Designing a minibinder against a rubrerythrin domain protein

We begin with a helical minibinder of 75 residues that has no reliably predicted way of sitting on its target. That target is the rubrerythrin diiron-binding domain-containing protein of Eutreptiella gymnastica, or possibly one domain of it.

Here is the starting design: QPNNSPKSLAYKEKIFAVYWRLKAGDYESPAEREADFQEYKRLLSEALHDPEIPAQAKDIAIILAKRMGIPLSEL

And here is the target: MAVRRCVGGVQPLAGIHAVRTMQTQTKTARDHVLEVEIAGEEFYKKLAQTAPEPLDEVFSRLAAEEHEHHETLSKAFDVGNIPVLHESDIADVAHNIYKSIEKDRGMSKDMKSLLDIYIQARDMEAKNRDHYFKLAEEEKNPEAKKLWEFMALEEHKHYKAMDEMVKFVTDTDVWYYW

Predicted starting complex, target first:
């Protein structure tokens, strides 16, 4: 049967032939990957609760995407069904939010005080991305390899959103001190 | 900020407006970007040589020059 076209330009990974390879992952390896996604979700939820508007929206969106990652992986592991994969636009959304903050009045003292946490989040995303790329390199099933590569690229978008936040805080500091 | 005169604030507004355009990179041509880059250098040079601009603002102007790769010898 022909592969159906995916809405949004990315061909869906049909789950039909990935089932066996994903299900042969060890339970400990599966649990580790799922735990990483849960930890990311909880980390960003806490940031969203304390961040001032409109910055809280970036963190809420990141938390939601970590949740979606967990659900995608759970379905792949449990039933071998890889759902339709949609590329995130979080880097563009975050960029627009940061530009709106610049336009209005710049970064507040509360936003700046969290700089070390923004750096930690960025570095966490880089580590998670690199881990998914390593899983892709080791993967022998082509459909599972595409899933690992997709996850790596999504974590890279999270990295980009946080790296721009770090840069935005440092640039706003020079504006504020002029 | 307590130490900023209207003149210093005018430099601040102009310099950062160009800085943010340069960072965004949304130019239709390399010539338009080059024109903004030369305007940026000109504004930084003027602020650095103006005795009415406070030392703190001049320190920030130096940081802004460095971020765009402009040697101080060119300002």

Every structure and binding effect we discuss is computed, and none is measured. Each design is made from the best one so far, which I call the reference, and is compared with it. Mutations are always in the binder.

We open with p.Arg67Ser, in the binder's third helix, where the arginine has no contacts we can trust. Applied to the starting design, this mutation is predicted to favor binding, and it gives us a new reference. The binder now settles into place. The backbone of its Ser67 hydrogen-bonds to target Arg122 and Lys167, while the side chain rests against target Thr170 and hydrogen-bonds to it. A short side chain probably lets the helix come closer than arginine does.

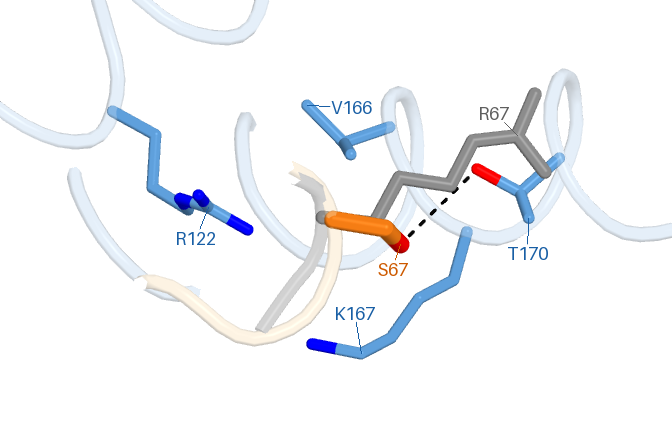
Here is p.Arg67Ser, with the old binder laid onto the new pose, the old side chain gray, the new one orange, and target Arg122, Val166, Lys167 and Thr170 blue. Each close-up shows one of several predicted models, with close polar atoms joined by dashes; the text counts only contacts that most of the models share.

Next comes p.Lys12Met/p.Lys66His. Lys12, in the first helix, lies against target Trp175 and Trp178 and hydrogen-bonds to the backbone of Trp175. Lys66, in the third, forms a salt bridge with target Asp116, touches Ile119, and bonds through its backbone to Arg122. In this variant, predicted recognition of the target is far poorer than in the reference. No dependable binding mode remains. Losing the lysines' long, charged side chains may be why, but we cannot apportion the blame.

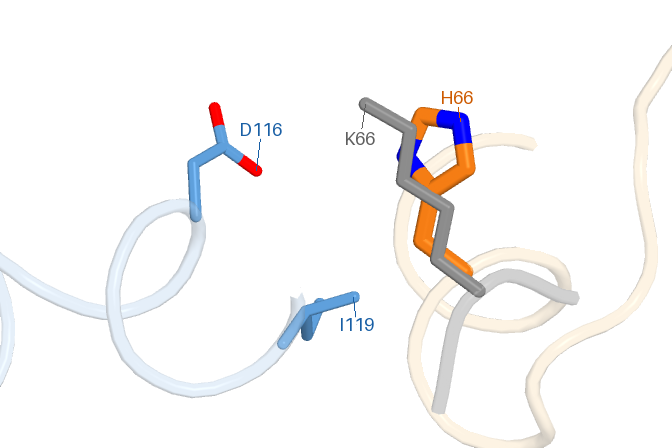
We see p.Lys66His on the reference pose, beside target Asp116 and Ile119.

Now consider p.Ala47Met/p.Ile60Leu. Ala47, in the second helix, only grazes target Trp178, whereas Ile60, in the third, nestles against target Val174, Tyr177 and Trp178. According to the prediction, this variant binds far worse than the reference, and its placement becomes uncertain. Both replacements are hydrophobic, so I suspect shape, either the bulk of methionine or the different branching of leucine.

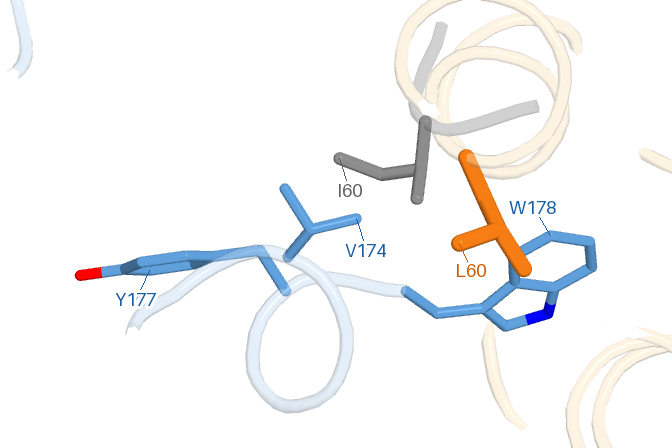
This is p.Ile60Leu on the reference pose, with target Val174, Tyr177 and Trp178.

With p.Lys12Gly/p.Lys66Met we return to the lysines that meet the target's tryptophans and its Asp116. Applied to the reference, the pair is computed to strongly disfavor binding. The model finds no clear arrangement. Glycine offers no side chain and tends to loosen helices, and methionine cannot form a salt bridge, so either could be responsible.

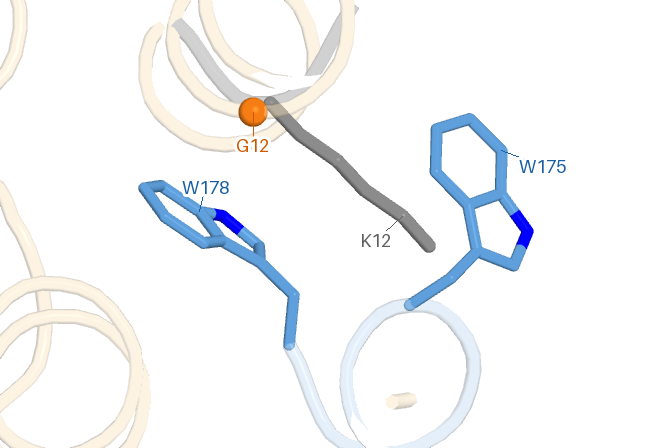
Here p.Lys12Gly is laid onto the reference pose, near target Trp175 and Trp178.

What about p.Lys12Glu, which changes only the lysine lying against those tryptophans? Modelled recognition is far poorer than in the reference, with no settled pose. So a change at position 12 is enough on its own. Glutamate is shorter and cannot donate a hydrogen bond to a backbone carbonyl, and its negative charge may be unwelcome near the end of the target chain.

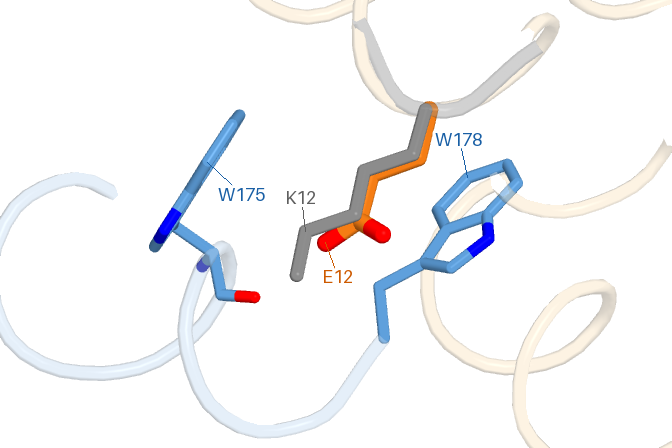
Target Trp175 and Trp178 appear with p.Lys12Glu, laid onto the reference pose.

The design p.Ser67Gln replaces the serine that hydrogen-bonds to target Thr170. The prediction has it binding far worse than the reference, and the binder loses its defined position. Glutamine can also form hydrogen bonds, so the likelier problem is length, as with the original arginine.

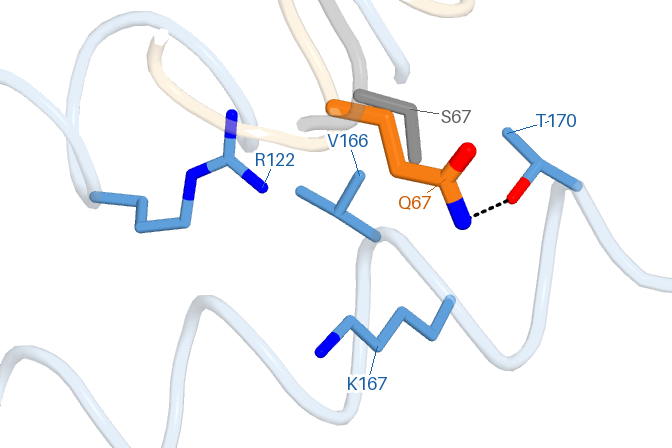
We see p.Ser67Gln among target Arg122, Val166, Lys167 and Thr170.

Then p.Lys66Tyr changes just the lysine that pairs with target Asp116 and leans on Ile119. Applied to the reference, it is expected to disfavor binding. We have no trustworthy new contacts to read, but a rigid, neutral ring cannot keep the salt bridge, which suggests that the charge pairing is useful.

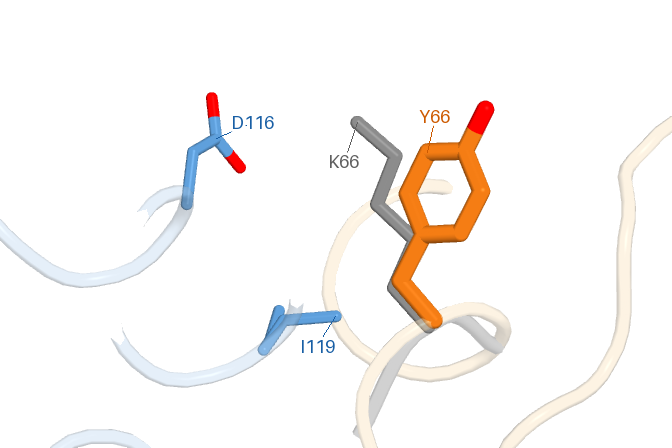
This is p.Lys66Tyr on the reference pose, with target Asp116 and Ile119.

In p.Lys12Tyr/p.Leu64Pro, the lysine on the target's tryptophans changes along with Leu64, which reaches from the third helix to target Val174 and Trp178. Predicted recognition is far poorer than in the reference, and no convincing complex emerges. Proline probably disrupts the helix, although losing Lys12 could be enough by itself.

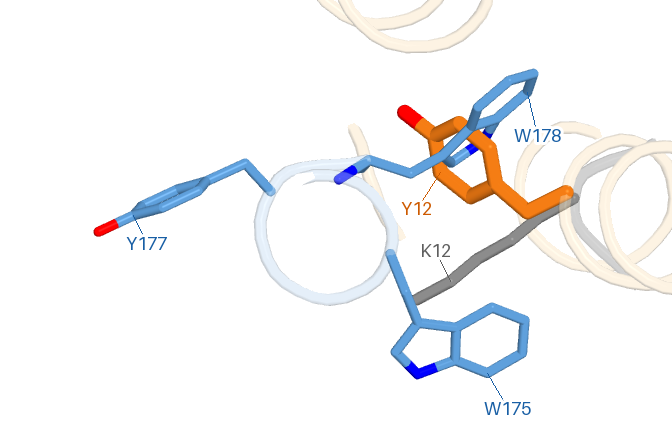
Here p.Lys12Tyr is laid onto the reference pose, beside target Trp175, Tyr177 and Trp178.

Take p.Gln1Tyr/p.Leu64Tyr. It alters that same leucine together with Gln1, in the opening loop, which only brushes target Tyr176, Tyr177 and Trp178. By the prediction, this variant binds far worse than the reference, and its docking is unresolved. A tyrosine may be too large for the leucine's space, though the loop mutation is not ruled out.

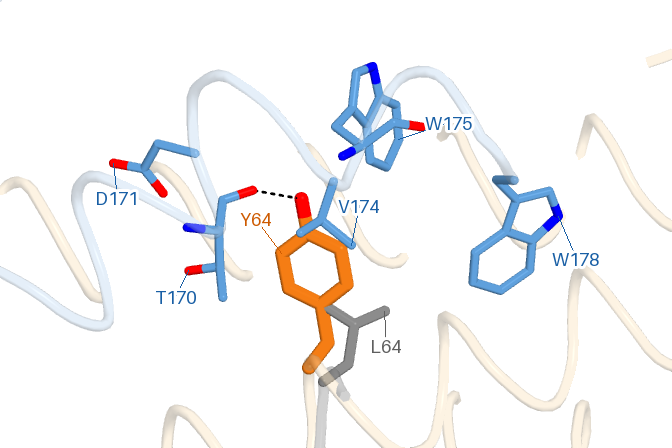
We see p.Leu64Tyr with target Thr170, Asp171, Val174, Trp175 and Trp178.

We move to p.Ala57Ile, at a third-helix alanine in contact with target Trp178. Applied to the reference, it is predicted to favor binding, so we carry it forward alongside Ser67. Ile57 meets the same tryptophan, presumably covering more of its ring. The first helix also engages further: binder Lys12 adds a hydrogen bond to the backbone of target Trp178, and binder Ile15 and Tyr19 reach target Trp175. In exchange, binder Phe16 and Ile60 leave target Val174, and binder Gln56 loses its bond to the backbone of target Tyr177.

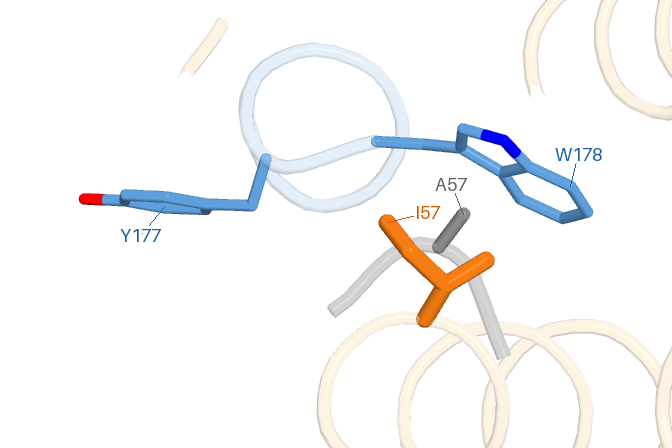
This is p.Ala57Ile, next to target Tyr177 and Trp178.

Next is p.Tyr19Gln/p.Trp20Ser, in the first helix. Tyr19 lies across target Thr170, Asp171 and Trp175 and hydrogen-bonds to the aspartate, which binder Trp20 also touches. Computed recognition is poorer than in the reference. Gln19 keeps only target Trp175, and Ser20 makes no lasting contact. Binder Tyr11, Ile63 and Ser67 also let go of target Trp178, Val174 and Lys167, respectively. Removing both rings seems to loosen the wider interface.

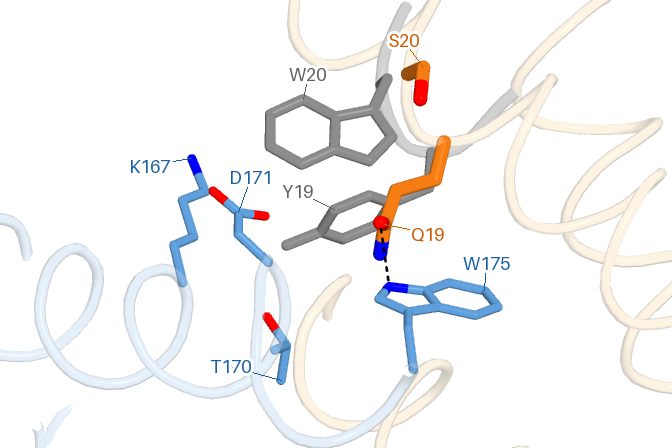
Here is p.Tyr19Gln/p.Trp20Ser, with target Lys167, Thr170, Asp171 and Trp175.

Now p.Phe16Lys/p.Ser67Val replaces a first-helix phenylalanine resting on target Trp175 and the serine bonded to target Thr170. According to the prediction, this variant binds far better than the reference, and it takes over that role. Lys16 still lies against the tryptophan. Val67 keeps the backbone bond to target Arg122 and trades the serine's other hydrogen bonds for packing against target Val166, Lys167 and Thr170. Binder Ala61 also gains contact with target Trp178. A compact hydrophobic group plausibly fills the space at 67 better, but the two mutations arrive together, so neither can claim the gain.

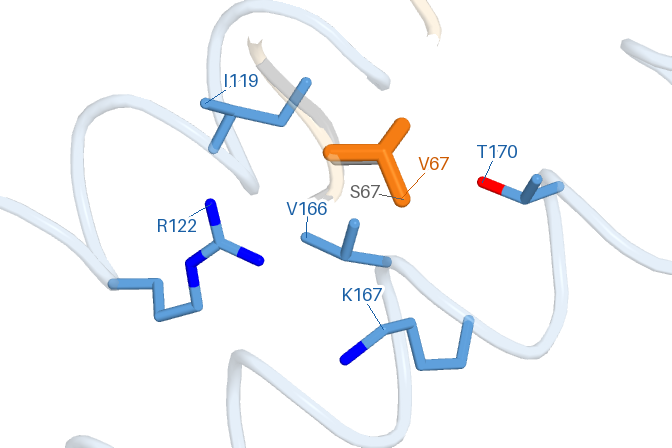
We see p.Ser67Val among target Ile119, Arg122, Val166, Lys167 and Thr170.

With p.Tyr19Ser we change only the tyrosine, which now touches target Lys167, Thr170 and Trp175 and bonds to Asp171. Applied to the reference, this is predicted to strongly disfavor binding. Ser19 reaches only target Trp175. Binder Tyr11 and Ala61 lose target Trp178, and binder Trp20 loses target Asp171. Serine has a hydroxyl too, but apparently the ring is needed to span this surface and deliver it.

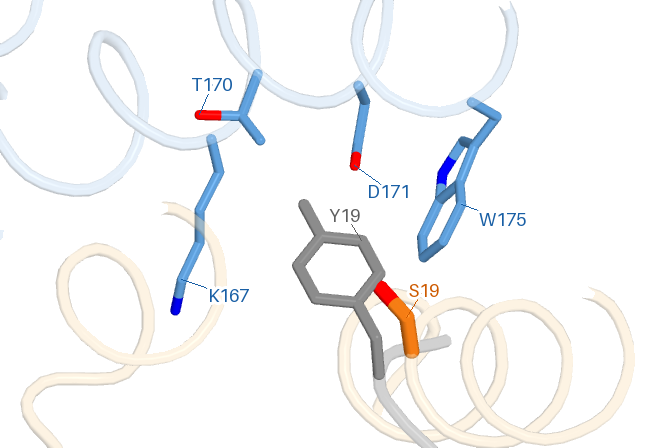
Target Lys167, Thr170, Asp171 and Trp175 are drawn around p.Tyr19Ser.

The design p.Val67Arg puts the original arginine where valine sits against target Val166, Lys167 and Thr170. Modelled recognition is far poorer than in the reference. The binder shifts, and Arg67 forms a salt bridge with target Asp173, bonds to the backbone of Asp171 and touches Val174. Binder Trp20 and Ile60 pick up target Glu102 and Val174, respectively, but binder Tyr19 leaves target Lys167 and Thr170, and binder Ala61 leaves target Trp178. Arginine probably cannot fit the valine's space, and its new salt bridge does not appear to repay the displacement.

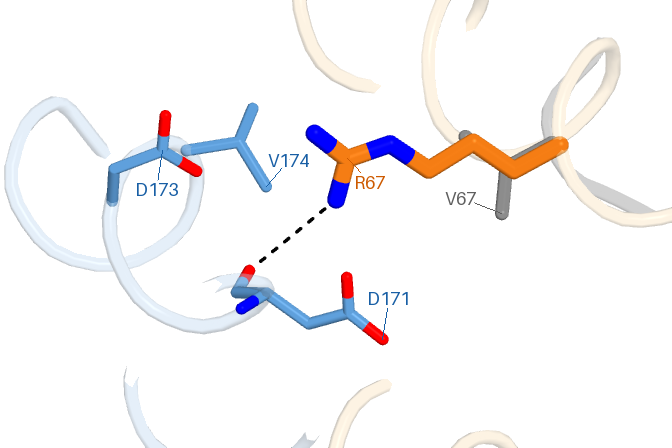
This is p.Val67Arg, with the old binder laid onto the new pose, near target Asp171, Asp173 and Val174.

In the opening loop, p.Asn4Gln lengthens a residue that touches target Trp178 and hydrogen-bonds to its backbone. The variant is predicted to bind about as well as the reference, which stays unchanged. Glutamine keeps both interactions, although binder Tyr19 slips off target Lys167. The loop is presumably flexible enough to absorb the longer amide.

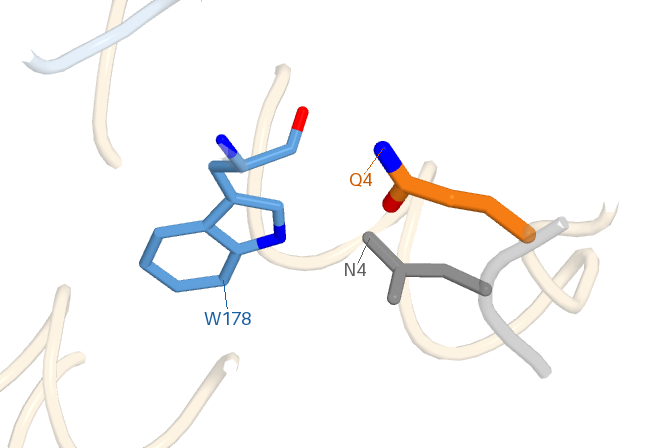
Here is p.Asn4Gln, beside target Trp178.

Consider p.Tyr19Arg/p.Gly69Asp, which changes the tyrosine bonded to target Asp171 and a loop glycine just within reach of target Arg122. Applied to the reference, the pair is computed to strongly disfavor binding. Arg19 forms a salt bridge with target Asp171 and keeps Trp175, but no longer covers Lys167 or Thr170. Asp69 lands near the similarly charged target Asp123. Binder Ile63 gains target Leu115, while binder Tyr11, Trp20 and Ala61 lose the same contacts as with Ser19. Lost packing and charge repulsion may both contribute.

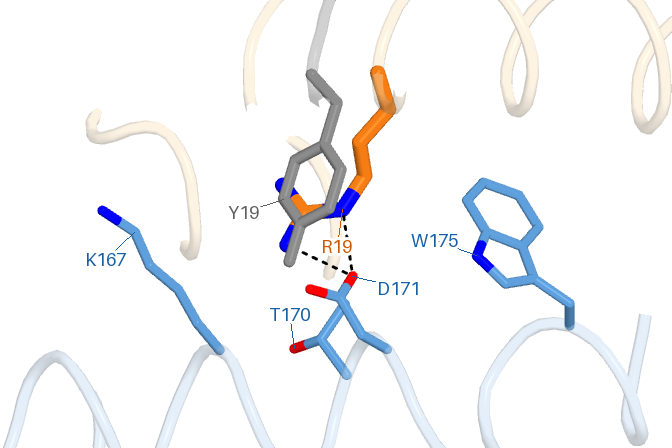
We see p.Tyr19Arg with target Lys167, Thr170, Asp171 and Trp175.

In p.Lys16Ile/p.Met68Leu, the lysine on target Trp175 changes along with a third-helix methionine on target Lys167. Predicted recognition is far poorer than in the reference, and the binder cannot be placed reliably. Branched side chains may fit less well than flexible ones here, but no contacts are available to explain the result.

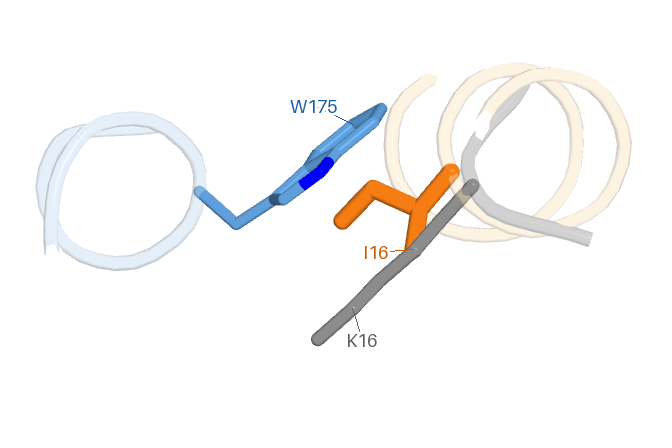
This is p.Lys16Ile on the reference pose, next to target Trp175.

The best design overall therefore carries p.Phe16Lys/p.Ala57Ile/p.Arg67Val. It is predicted to bind far better than the start, with a confidently modelled interface.

Here is its sequence: QPNNSPKSLAYKEKIKAVYWRLKAGDYESPAEREADFQEYKRLLSEALHDPEIPAQIKDIAIILAKVMGIPLSEL

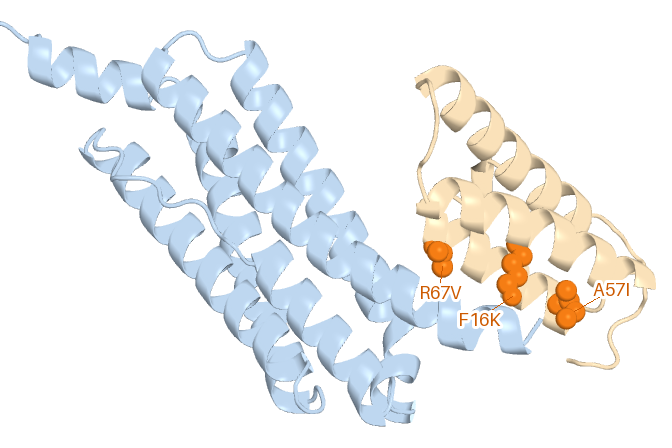
The whole final complex shows the target in pale blue, the binder in pale orange, and the side chains that differ from the start as orange spheres.

So what does this target want? The predictions favor a binder whose first and third helices enclose the target's Val174, Trp175 and Trp178. On the binder, that means lysine at 12, for both packing and backbone hydrogen bonds, and well-fitted aliphatic residues at Ile57, Ile60 and Leu64, supported by Tyr11, Ile15 and Lys16. Either asparagine or glutamine serves at position 4. Further along, they favor tyrosine at 19 to reach target Asp171, lysine at 66 to pair with target Asp116, and a small residue at 67, valine in the best design, against target Val166, Lys167 and Thr170.

The predictions argue against long side chains at 67, an acid at 12, and giving up the ring at 19 or the lysine at 66. With less certainty, because those mutations come in pairs, they also argue against proline or a bulky ring at 64, an acid at 69, and reshaping Lys16, Ile60 or Met68.